A histidine on a helix marked one side of the binding site on the anti-sigma factor antagonist from Nonomuraea. Beside it lay a patch of leucines, and farther along came a glutamine and several charged side chains. The binder was an antibody Fv, its heavy and light chains each numbered sequentially. All structures and binding effects described here were predicted by computation, and none was measured.

Target sequence: MSPLILSCRELPGGVLITVAGELDSSNSDKLQTYAERYCRLGADMVLDLHGLTFLDSRGLHVLLRLQAAVRAQGGVLRLADVQELPARVLEITGVRQALVIEPDVRQAIAAMRERRPDDARLPGGR

Starting antibody: VH: QVQLQQSGPRLVRPSQTLSLTCAISGDSVTSDFAGSNWIRQSPSRGLEWLGYTFYFLEWFNDYAVSVKSRITVNPDTSRNQFTLQLNSVTPEDTALYYCARRRLHDVLDYWGQGTLVTVSS VL: QSALTQPASVSGSPGQSITISCTGTSSDIGRFYDVSWYQQHPDKAPKVLLYYVSNRPSGVSSRFSGSKSGNTASLTISGLQAEDQADYHCSSIDGGGQLVFGGGTKLTVL

A model of the two together, with the target as the first chain:
């Protein structure tokens, strides 16, 4: 069992959180609590999932809740570099409309930068 | 066999709220990840997705940016149905409204029969 | 505008093959495999023809096929038949989680 390892890097307009290991019912609250500290008005969030090797239904629930929290603040949550087993969970459940998935971190960051600072969803951003 | 039956008014005055109902048979509104969607169709805009709700341990929803400030999509688990409420309508909201369910493969597998709603004084 | 661009109309004769294009951007059609196609006969709701670019649901004829290159998806109908006369809509999910549709293509079978 790989422990869940989390790290964070601030970006212009948001935050990048690296999630590695296995995400399941034993540790899903850890991800939620960690990520919510970086959920700020108008800020986007990118989860780098290249090191995430396992995802169960509780982990998926946390991802959906985190997306709701980021959207409530006017930002967009993006999932990047989703690996084979987690990707199958997302395909089988049919939630790709609900979650924004990008091929890799560079494309996720590019998408974040294209969302302009004068977007109405960032009223206090300046 | 999954079927969606729509109901609601066909004429609504400007500034009022448009309310439509979609009754589900052969499936549950609470089926995991089953998206309950509203879509409208007009000659000028074609098909336009408005929003959805779905259940997974709790309810989630999202709405089209163009209507986000005026729209609510609500489930009714006791009647196995879901509703559209679109506030402050204008003649530009005149359209054929569909409910649709997303069950598999990120597509709208099941559609209601459509309700033509006219917004006029 | 992440609206997808389709030709307004196409036509063909019975037995021919036709192709309907759907052009978007790297933010929708170009993202992943979540391109779908719907067929809509007059006075009817749309019906799924293809999902994930090229997959057919049970009951959809193998005469319908799909592909994608870059930011353009294509629906090909081979062996055109009179009942293929309908409107055809492409759709995708964009980078903001919005479900977007093309403007629709009216297919006329001559």
């Amino acid at each position: 069992m790989s422990p869940l390892i989390l790290s964070c890097r601030e970006l212009p307009g948001g935050v990048l959180i690296t999630v590695a290991g296995e995400l399941d019912s034993s540790n899903s609250d850890k991800l939620q609590t960690y990520a919510e500290r970086y959920c700020r008005l108008g800020a986007d969030m990118v989860l780098d999932l290249h090191g995430l090797t396992f995802l169960d239904s509780r982990g998926l629930h946390v991802l959906l809740r985190l997306q709701a929290a980021v959207r409530a603040q006017g930002g967009v949550l993006r999932l990047a570099d989703v690996q084979e087993l987690p990707a199958r969970v997302l395909e089988i459940t049919g939630v790709r409309q609900a979650l924004v998935i990008e091929p890799d971190v560079r494309q996720a960051i590019a998408a974040m930068r294209e969302r302009r600072p004068d977007d109405a969803r960032l009223p206090g951003g300046r | 066999q999954v079927q969606l039956q729509q109901s609601g008014p066909r004429l609504v005055r400007p500034s009022q709220t448009l309310s439509l109902t979609c009754a589900i048979s052969g499936d549950s509104v609470t089926s995991d990840f089953a998206g309950s969607n509203w879509i409208r169709q007009s000659p000028s805009r074609g098909l336009e997705w408005l929003g959805y709700t779905f259940y997974f341990l709790e309810w989630f929803n999202d709405y089209a940016v163009s209507v986000k400030s005026r729209i609510t999509v609500n489930p009714d688990t006791s009647r196995n149905q879901f509703t559209l409420q679109l506030n402050s309508v204008t003649p530009e909201d005149t359209a054929l409204y569909y409910c649709a369910r997303r069950r598999l493969h990120d597509v709208l597998d099941y559609w209601g029969q459509g309700t033509l709603v006219t917004v006029s004084s | 505008q992440s609206a997808l661009t389709q030709p307004a109309s196409v036509s063909g004769s019975p037995g021919q093959s036709i192709t309907i294009s759907c052009t978007g951007t790297s933010s929708d059609i170009g993202r992943f495999y979540d391109v779908s196609w719907y067929q809509q006969h007059p006075d009817k709701a749309p019906k799924v023809l293809l999902y994930y670019v090229s997959n057919r649901p049970s009951g959809v004829s193998s005469r319908f096929s799909g592909s994608k290159s870059g930011n353009t998806a294509s629906l090909t109908i081979s062996g055109l038949q009179a009942e293929d006369q309908a409107d055809y809509h492409c759709s995708s999910i964009d980078g903001g989680g919005q479900l977007v549709f093309g403007g629709g293509t009216k297919l006329t079978v001559l």

In the starting model, heavy CDR2 gathered around target His61, Leu64 and Arg65, heavy CDR3 met the target from Gly94 to Gln97, and light CDR1 reached target Glu102. Each design was made from, and compared with, the best one so far, called the reference.

## Design 1: heavy Phe60

The first design put tryptophan in place of heavy Phe60, a CDR2 residue that rested against target His61, Leu64 and Arg65. It came out behind in the prediction. No reliable pose emerged, but the larger ring may have fitted poorly against the helix.

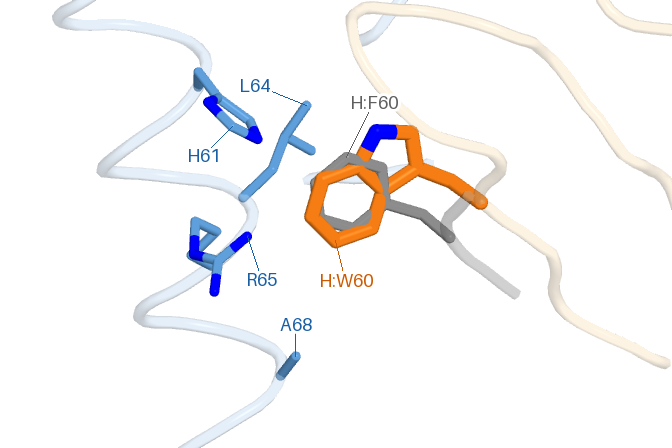
Tryptophan (orange) in place of heavy Phe60 (gray), with target His61, Leu64, Arg65 and Ala68 (blue). The close-ups each come from a single predicted structure, whose polar contacts are dashed; the text counts only contacts that most of the models share.

## Design 2: light Leu99

Asparagine went in place of light Leu99, which only grazed target Gln97 from CDR3. The replacement was predicted to be harmless, with no clear gain, and was not kept. The asparagine found no lasting partner. Light Ser26 and the light Gly95 backbone gained hydrogen bonds to target Glu114 and Arg78 respectively, while heavy CDR3 lost contacts with target Gly94, so the changes may have cancelled.

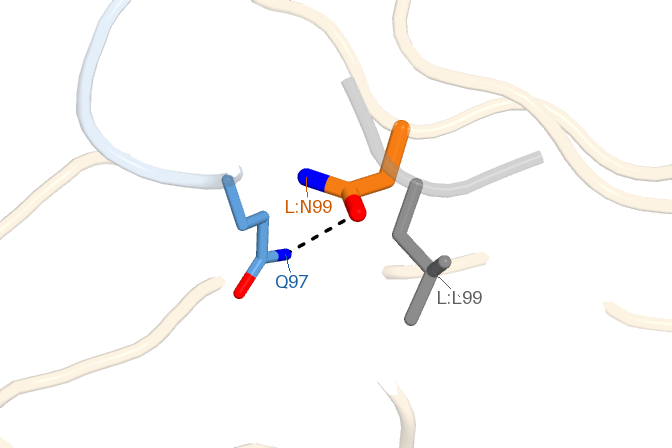
Asparagine in place of light Leu99, with target Gln97.

## Design 3: heavy Phe33, light Phe32 and Gly97

This design combined leucine in place of heavy Phe33, glutamate in place of light Phe32 and aspartate in place of light Gly97. The heavy ring had touched target Leu60, Thr93 and Val95, and the light ring target Arg96 and Pro103, while the glycine skimmed target Gln97 and Val100. The modelled interface deteriorated sharply, leaving no dependable pose. Losing both CDR1 rings was a plausible cause, though no replacement was tested alone.

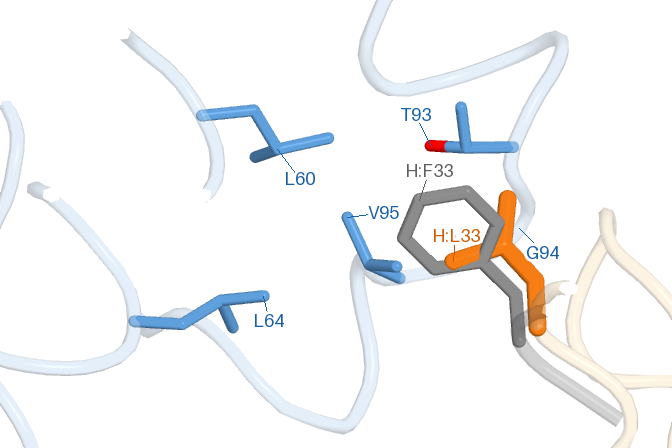
Leucine in place of heavy Phe33, overlaid on the reference pose near target Leu60, Thr93 and Val95.

## Design 4: heavy Phe33 and Arg102, light Gly95

Here glutamate stood in place of heavy Phe33, glycine in place of heavy Arg102 and asparagine in place of light Gly95. The phenylalanine had covered target Leu60, Thr93 and Val95, and the arginine had hydrogen-bonded to target Gln97 and the Gly94 backbone. The glycine had brushed target Val76, Arg78, Val100 and Glu102. The predicted effect was strongly negative, and the pose uncertain. A charge on a largely nonpolar patch, or the missing arginine bonds, could have been responsible.

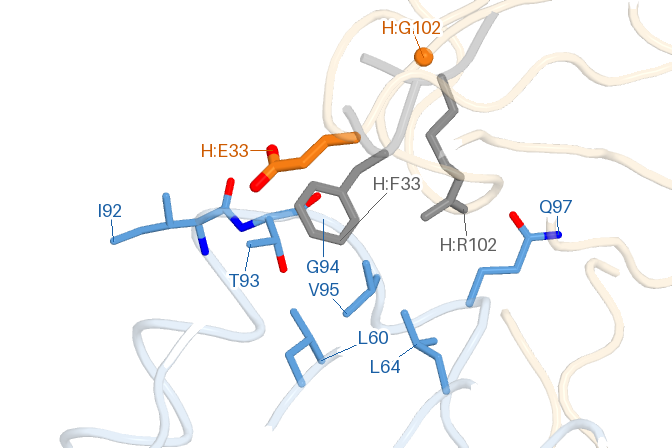
Glutamate in place of heavy Phe33 and glycine in place of heavy Arg102, overlaid on the reference pose near target Leu60, Gly94, Val95 and Gln97.

## Design 5: heavy Glu58, light Phe32 and Gly95

Arginine in place of heavy Glu58 came with tyrosine in place of light Phe32 and asparagine in place of light Gly95. The glutamate had made a hydrogen bond to target His61 and a salt bridge with target Arg65. The phenylalanine had lain against target Arg96 and Pro103, and the glycine made only glancing contacts. This design fell far behind in the prediction. It gave no trustworthy pose, but repulsion between the new arginine and target Arg65 was a reasonable suspicion.

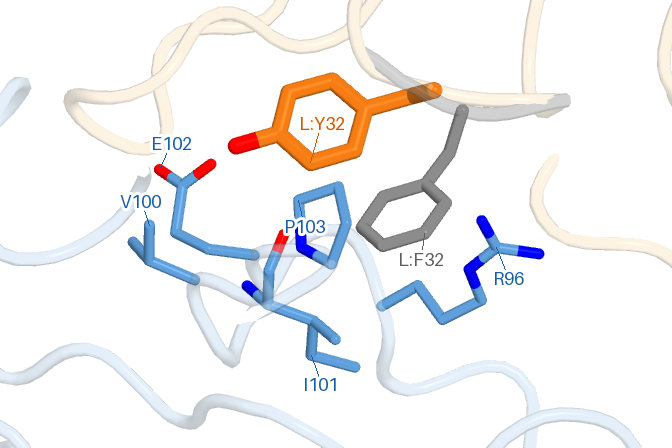
Tyrosine in place of light Phe32, overlaid on the reference pose near target Arg96, Val100, Glu102 and Pro103.

## Design 6: heavy Phe60

Methionine was tried in place of heavy Phe60, the ring on target His61, Leu64 and Arg65. It was predicted to be very harmful, and no pose could be assigned with confidence. Methionine is nonpolar but flexible, which suggested that this spot needed a flat, rigid shape as well as hydrophobicity.

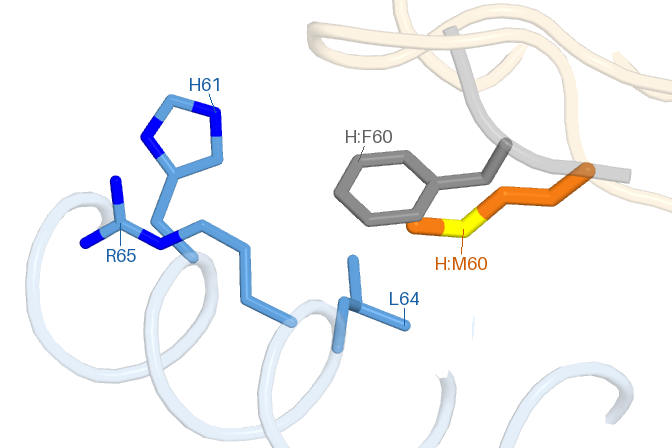
Methionine in place of heavy Phe60, with target His61, Leu64 and Arg65.

## Design 7: heavy Phe54, light Arg31 and Leu99

The replacements were leucine in place of heavy Phe54, tryptophan in place of light Arg31 and threonine in place of light Leu99. The phenylalanine had contacted target Leu64 and Ala98, the arginine had engaged target Glu102 and the Ile101 backbone, and the old leucine just reached target Gln97. The modelled interface deteriorated. With the pose unresolved, reduced aromatic packing and loss of the arginine's salt bridge both remained possible causes.

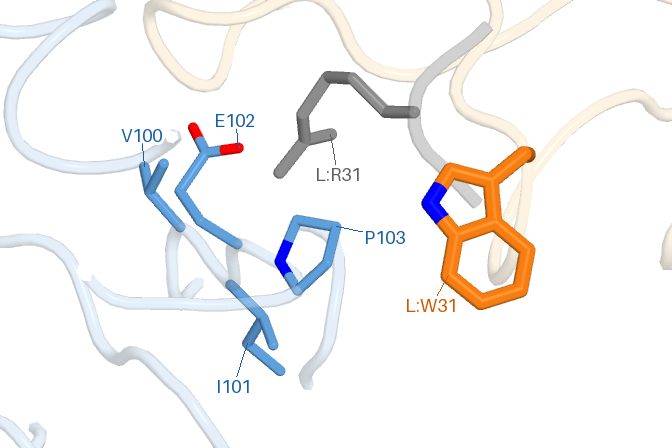
Tryptophan in place of light Arg31, overlaid on the reference pose near target Ile101, Glu102 and Pro103.

## Design 8: heavy Asp106

Serine went in place of heavy Asp106, a CDR3 residue that had pressed against target Gly94 and Arg96 and hydrogen-bonded to the latter's backbone. The design came out ahead in the prediction and became the reference.

The serine sat against target Gln97 and bonded to its backbone. Light Asp34 gained packing with target Arg96, while light Arg31 lost its bond to the target Ile101 backbone. A small, neutral hydroxyl probably suited this stretch because it costs less to remove from water than a carboxylate does.

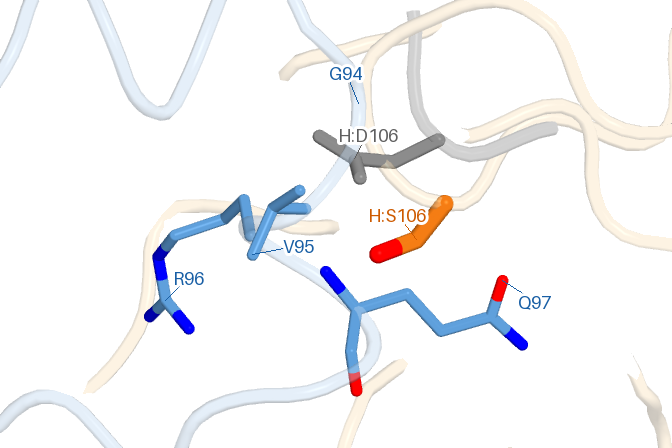
Serine in place of heavy Asp106, with target Gly94, Val95, Arg96 and Gln97.

## Design 9: heavy Phe56, light Arg31 and Leu99

This design carried arginine in place of heavy Phe56, threonine in place of light Arg31 and phenylalanine in place of light Leu99. The old ring had touched target Ser57 and His61, the old arginine had paired with target Glu102 and leaned on Pro103, and the leucine had grazed target Gln97. Together they were predicted to be very harmful. No credible pose resulted, so either a charge against the helix or the lost salt bridge might have contributed.

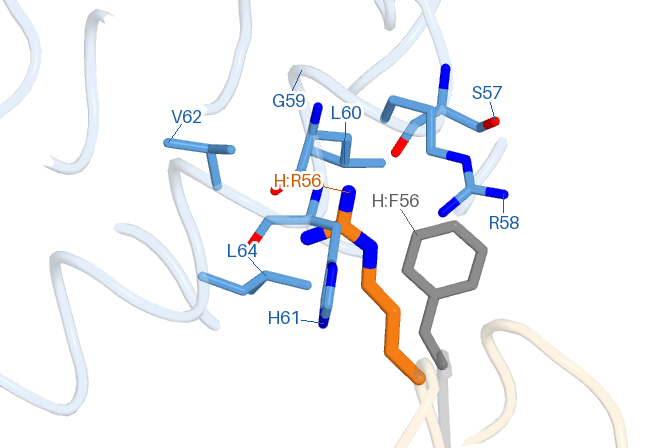
Arginine in place of heavy Phe56, overlaid on the reference pose near target Ser57, Arg58, Leu60 and His61.

## Design 10: heavy Phe60

Glutamine in place of heavy Phe60 offered an amide where the ring had met target His61, Leu64 and Arg65. The modelled interface deteriorated greatly, with no reliable pose. A flexible polar side chain presumably made a poor cover for the target leucine.

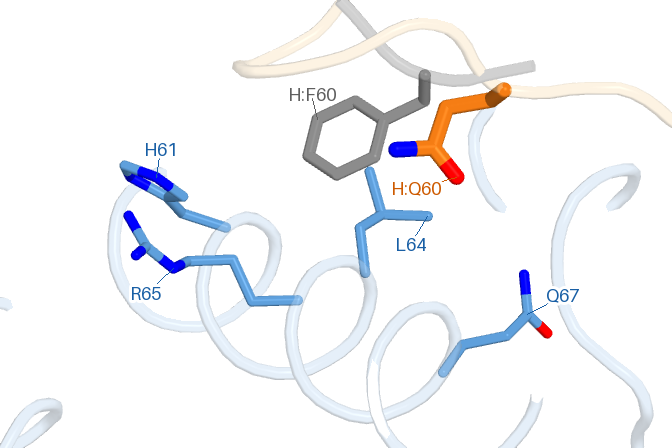
Glutamine in place of heavy Phe60, with target His61, Leu64, Arg65 and Gln67.

## Design 11: heavy Phe56

Alanine in place of heavy Phe56 removed the CDR2 ring beside target Ser57 and His61. The predicted effect was negative. The alanine's backbone bonded to target His61, heavy Phe33 reached target Ser57, and heavy Arg102 added contacts with target Thr93 and Gly94. These adjustments apparently could not make up for the surface the ring had covered.

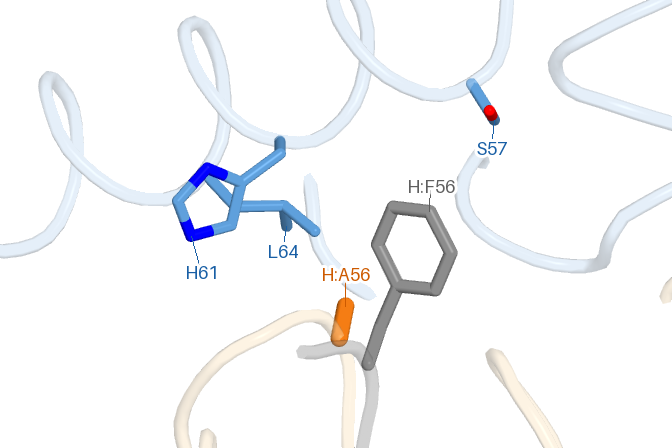
Alanine in place of heavy Phe56, with target Ser57, His61 and Leu64.

## Design 12: light Ile93

Aspartate was put in place of light Ile93, which had rested on target Gln97 from CDR3. The design came out about level in the prediction, and the reference stayed. The aspartate held no steady contact, the pose shifted, and heavy Tyr52 left target Ala98. The isoleucine's packing therefore seemed to contribute little.

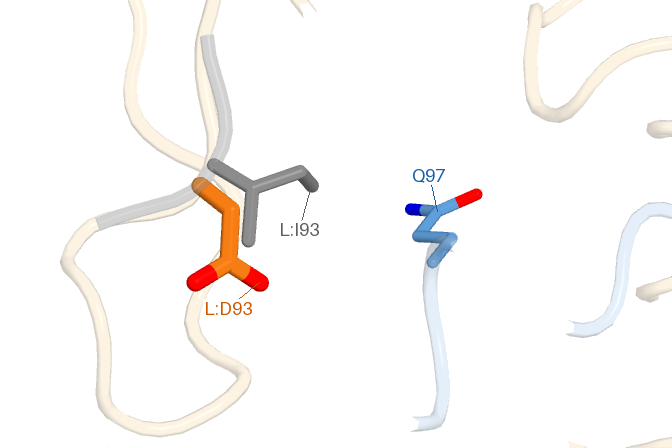
Aspartate in place of light Ile93, with target Gln97.

## Design 13: heavy Glu58

Glycine went in place of heavy Glu58, the partner of target His61 and Arg65. This was predicted to be harmful. Glycine kept neither contact, and packing was also lost between heavy Tyr52 and target Ala98 and between heavy Asp62 and target Arg71. The acid probably helped anchor CDR2 to the helix, a reading consistent with design 5.

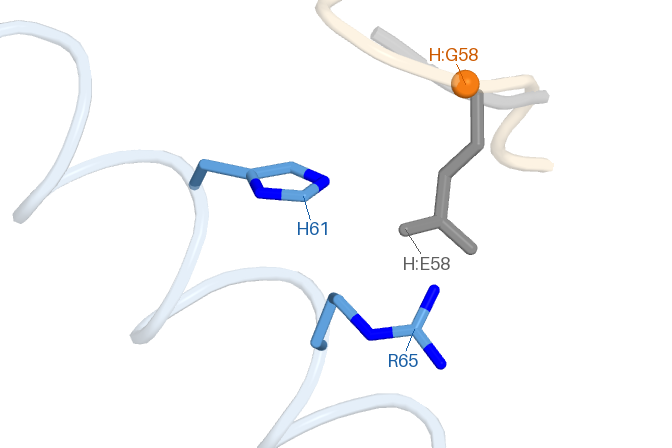
Glycine in place of heavy Glu58, with target His61 and Arg65.

## Design 14: light Gly95

Asparagine in place of light Gly95 was tested alone, at a CDR3 position that only skimmed target Arg78 and Val100. The modelled interface improved, and this design became the reference.

The asparagine hydrogen-bonded to target Arg78 through both backbone and side chain, and it lay against target Ala111 and bonded to that residue's backbone. Light Arg31 also reached target Ala111 and light Phe32 met target Val100, although light Asp34 lost its packing with target Arg96. An amide can both donate and accept hydrogen bonds, which likely let it bridge a gap that glycine had left open.

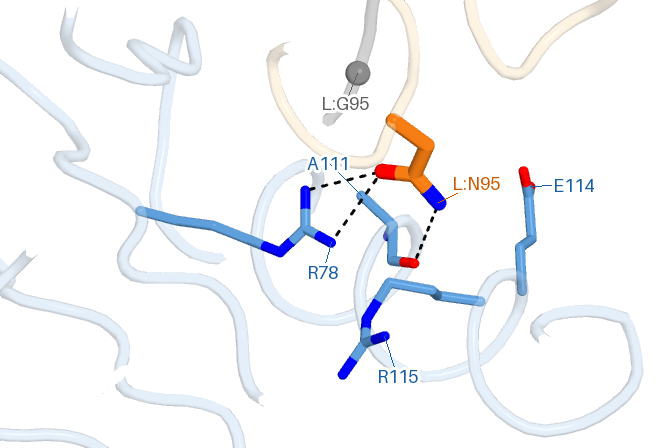
Asparagine in place of light Gly95, with target Arg78, Ala111, Glu114 and Arg115.

## Design 15: heavy Asn61, light Phe32 and Asp34

Aspartate in place of heavy Asn61 was combined with tyrosine in place of light Phe32 and glutamate in place of light Asp34. The asparagine had scarcely reached target Arg71, the ring had lain on target Val100 and Glu102, and the light aspartate had formed a salt bridge with target Arg96. The predicted effect was positive, and all three replacements entered the reference.

Light Tyr32 kept the packing and added a hydrogen bond to target Glu102. Light Glu34 preserved the salt bridge, and heavy Asp61 remained marginal. Light Arg31 gained a bond to target Gln107, while light Asn95 lost its side-chain bond to target Arg78. The tyrosine hydroxyl may have helped, but its share could not be separated from those of the acids. Since light Tyr32 and Asn95 were both accommodated here, heavy Arg58 became the likeliest source of trouble in design 5.

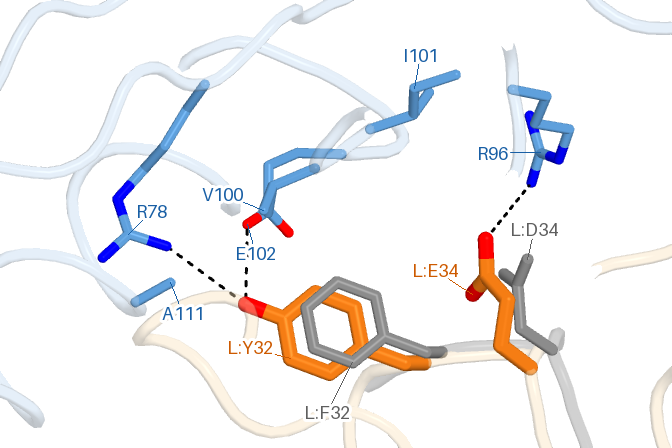
Tyrosine in place of light Phe32 and glutamate in place of light Asp34, with target Arg96, Val100 and Glu102.

## Design 16: heavy Phe60, Asp61 and Arg103

The heavy chain received glutamine in place of Phe60, asparagine in place of Asp61 and lysine in place of Arg103. The ring had covered target His61, Leu64 and Arg65, whereas the other two had only brushed target Arg71 and Gln97 respectively. The design came out far behind in the prediction. The antibody adopted a different pose, with heavy Gln60 bonded to target Arg71 and no steady contact from the other new residues. Loss of the ring was the probable cause, given the effect of glutamine alone in design 10.

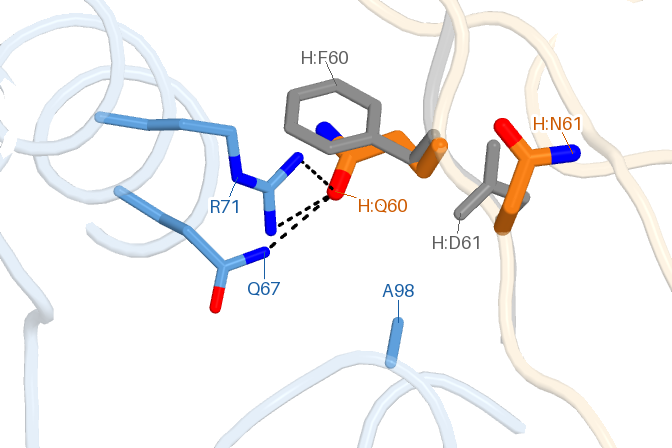
Glutamine in place of heavy Phe60 and asparagine in place of heavy Asp61, with the reference overlaid on this design's pose near target Gln67, Arg71 and Ala98.

## What the predictions favored

Design 15 was the best overall, far ahead of the start in the prediction. It carried heavy Asp61 and Ser106 with light Tyr32, Glu34 and Asn95.

Final antibody: VH: QVQLQQSGPRLVRPSQTLSLTCAISGDSVTSDFAGSNWIRQSPSRGLEWLGYTFYFLEWFDDYAVSVKSRITVNPDTSRNQFTLQLNSVTPEDTALYYCARRRLHSVLDYWGQGTLVTVSS VL: QSALTQPASVSGSPGQSITISCTGTSSDIGRYYEVSWYQQHPDKAPKVLLYYVSNRPSGVSSRFSGSKSGNTASLTISGLQAEDQADYHCSSIDNGGQLVFGGGTKLTVL

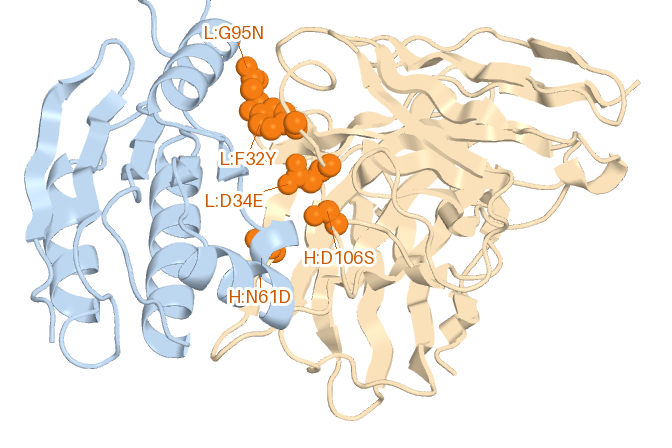
The whole final complex, with the target pale blue, the antibody pale orange and the side chains that differ from the start as orange spheres.

At the target helix bearing His61, Leu64 and Arg65, the predictions favored aromatic rings alongside an acid. Heavy Phe60 outranked tryptophan, methionine and glutamine, heavy Phe56 outranked alanine, and heavy Glu58 supplied the complementary charge. Heavy Phe33 and Phe54 covered neighboring nonpolar surface and heavy Arg102 bonded to target Gln97, though these were changed only in combinations. At heavy position 106, small, neutral serine was preferred to aspartate, even though it was not among the final model's steady contacts.

From the light chain, the predictions favored polar partners: an amide at position 95 for target Arg78 and Ala111 and, as part of a combination, tyrosine at 32 for target Glu102 and an acid at 34 for target Arg96. Light Arg31 ended up paired with target Glu114, while light positions 93 and 99 each tolerated a polar replacement. The changes to avoid, by these predictions, were resizing the heavy chain's contacting rings, exchanging them for polar or charged groups, and removing or reversing the negative charge facing target Arg65.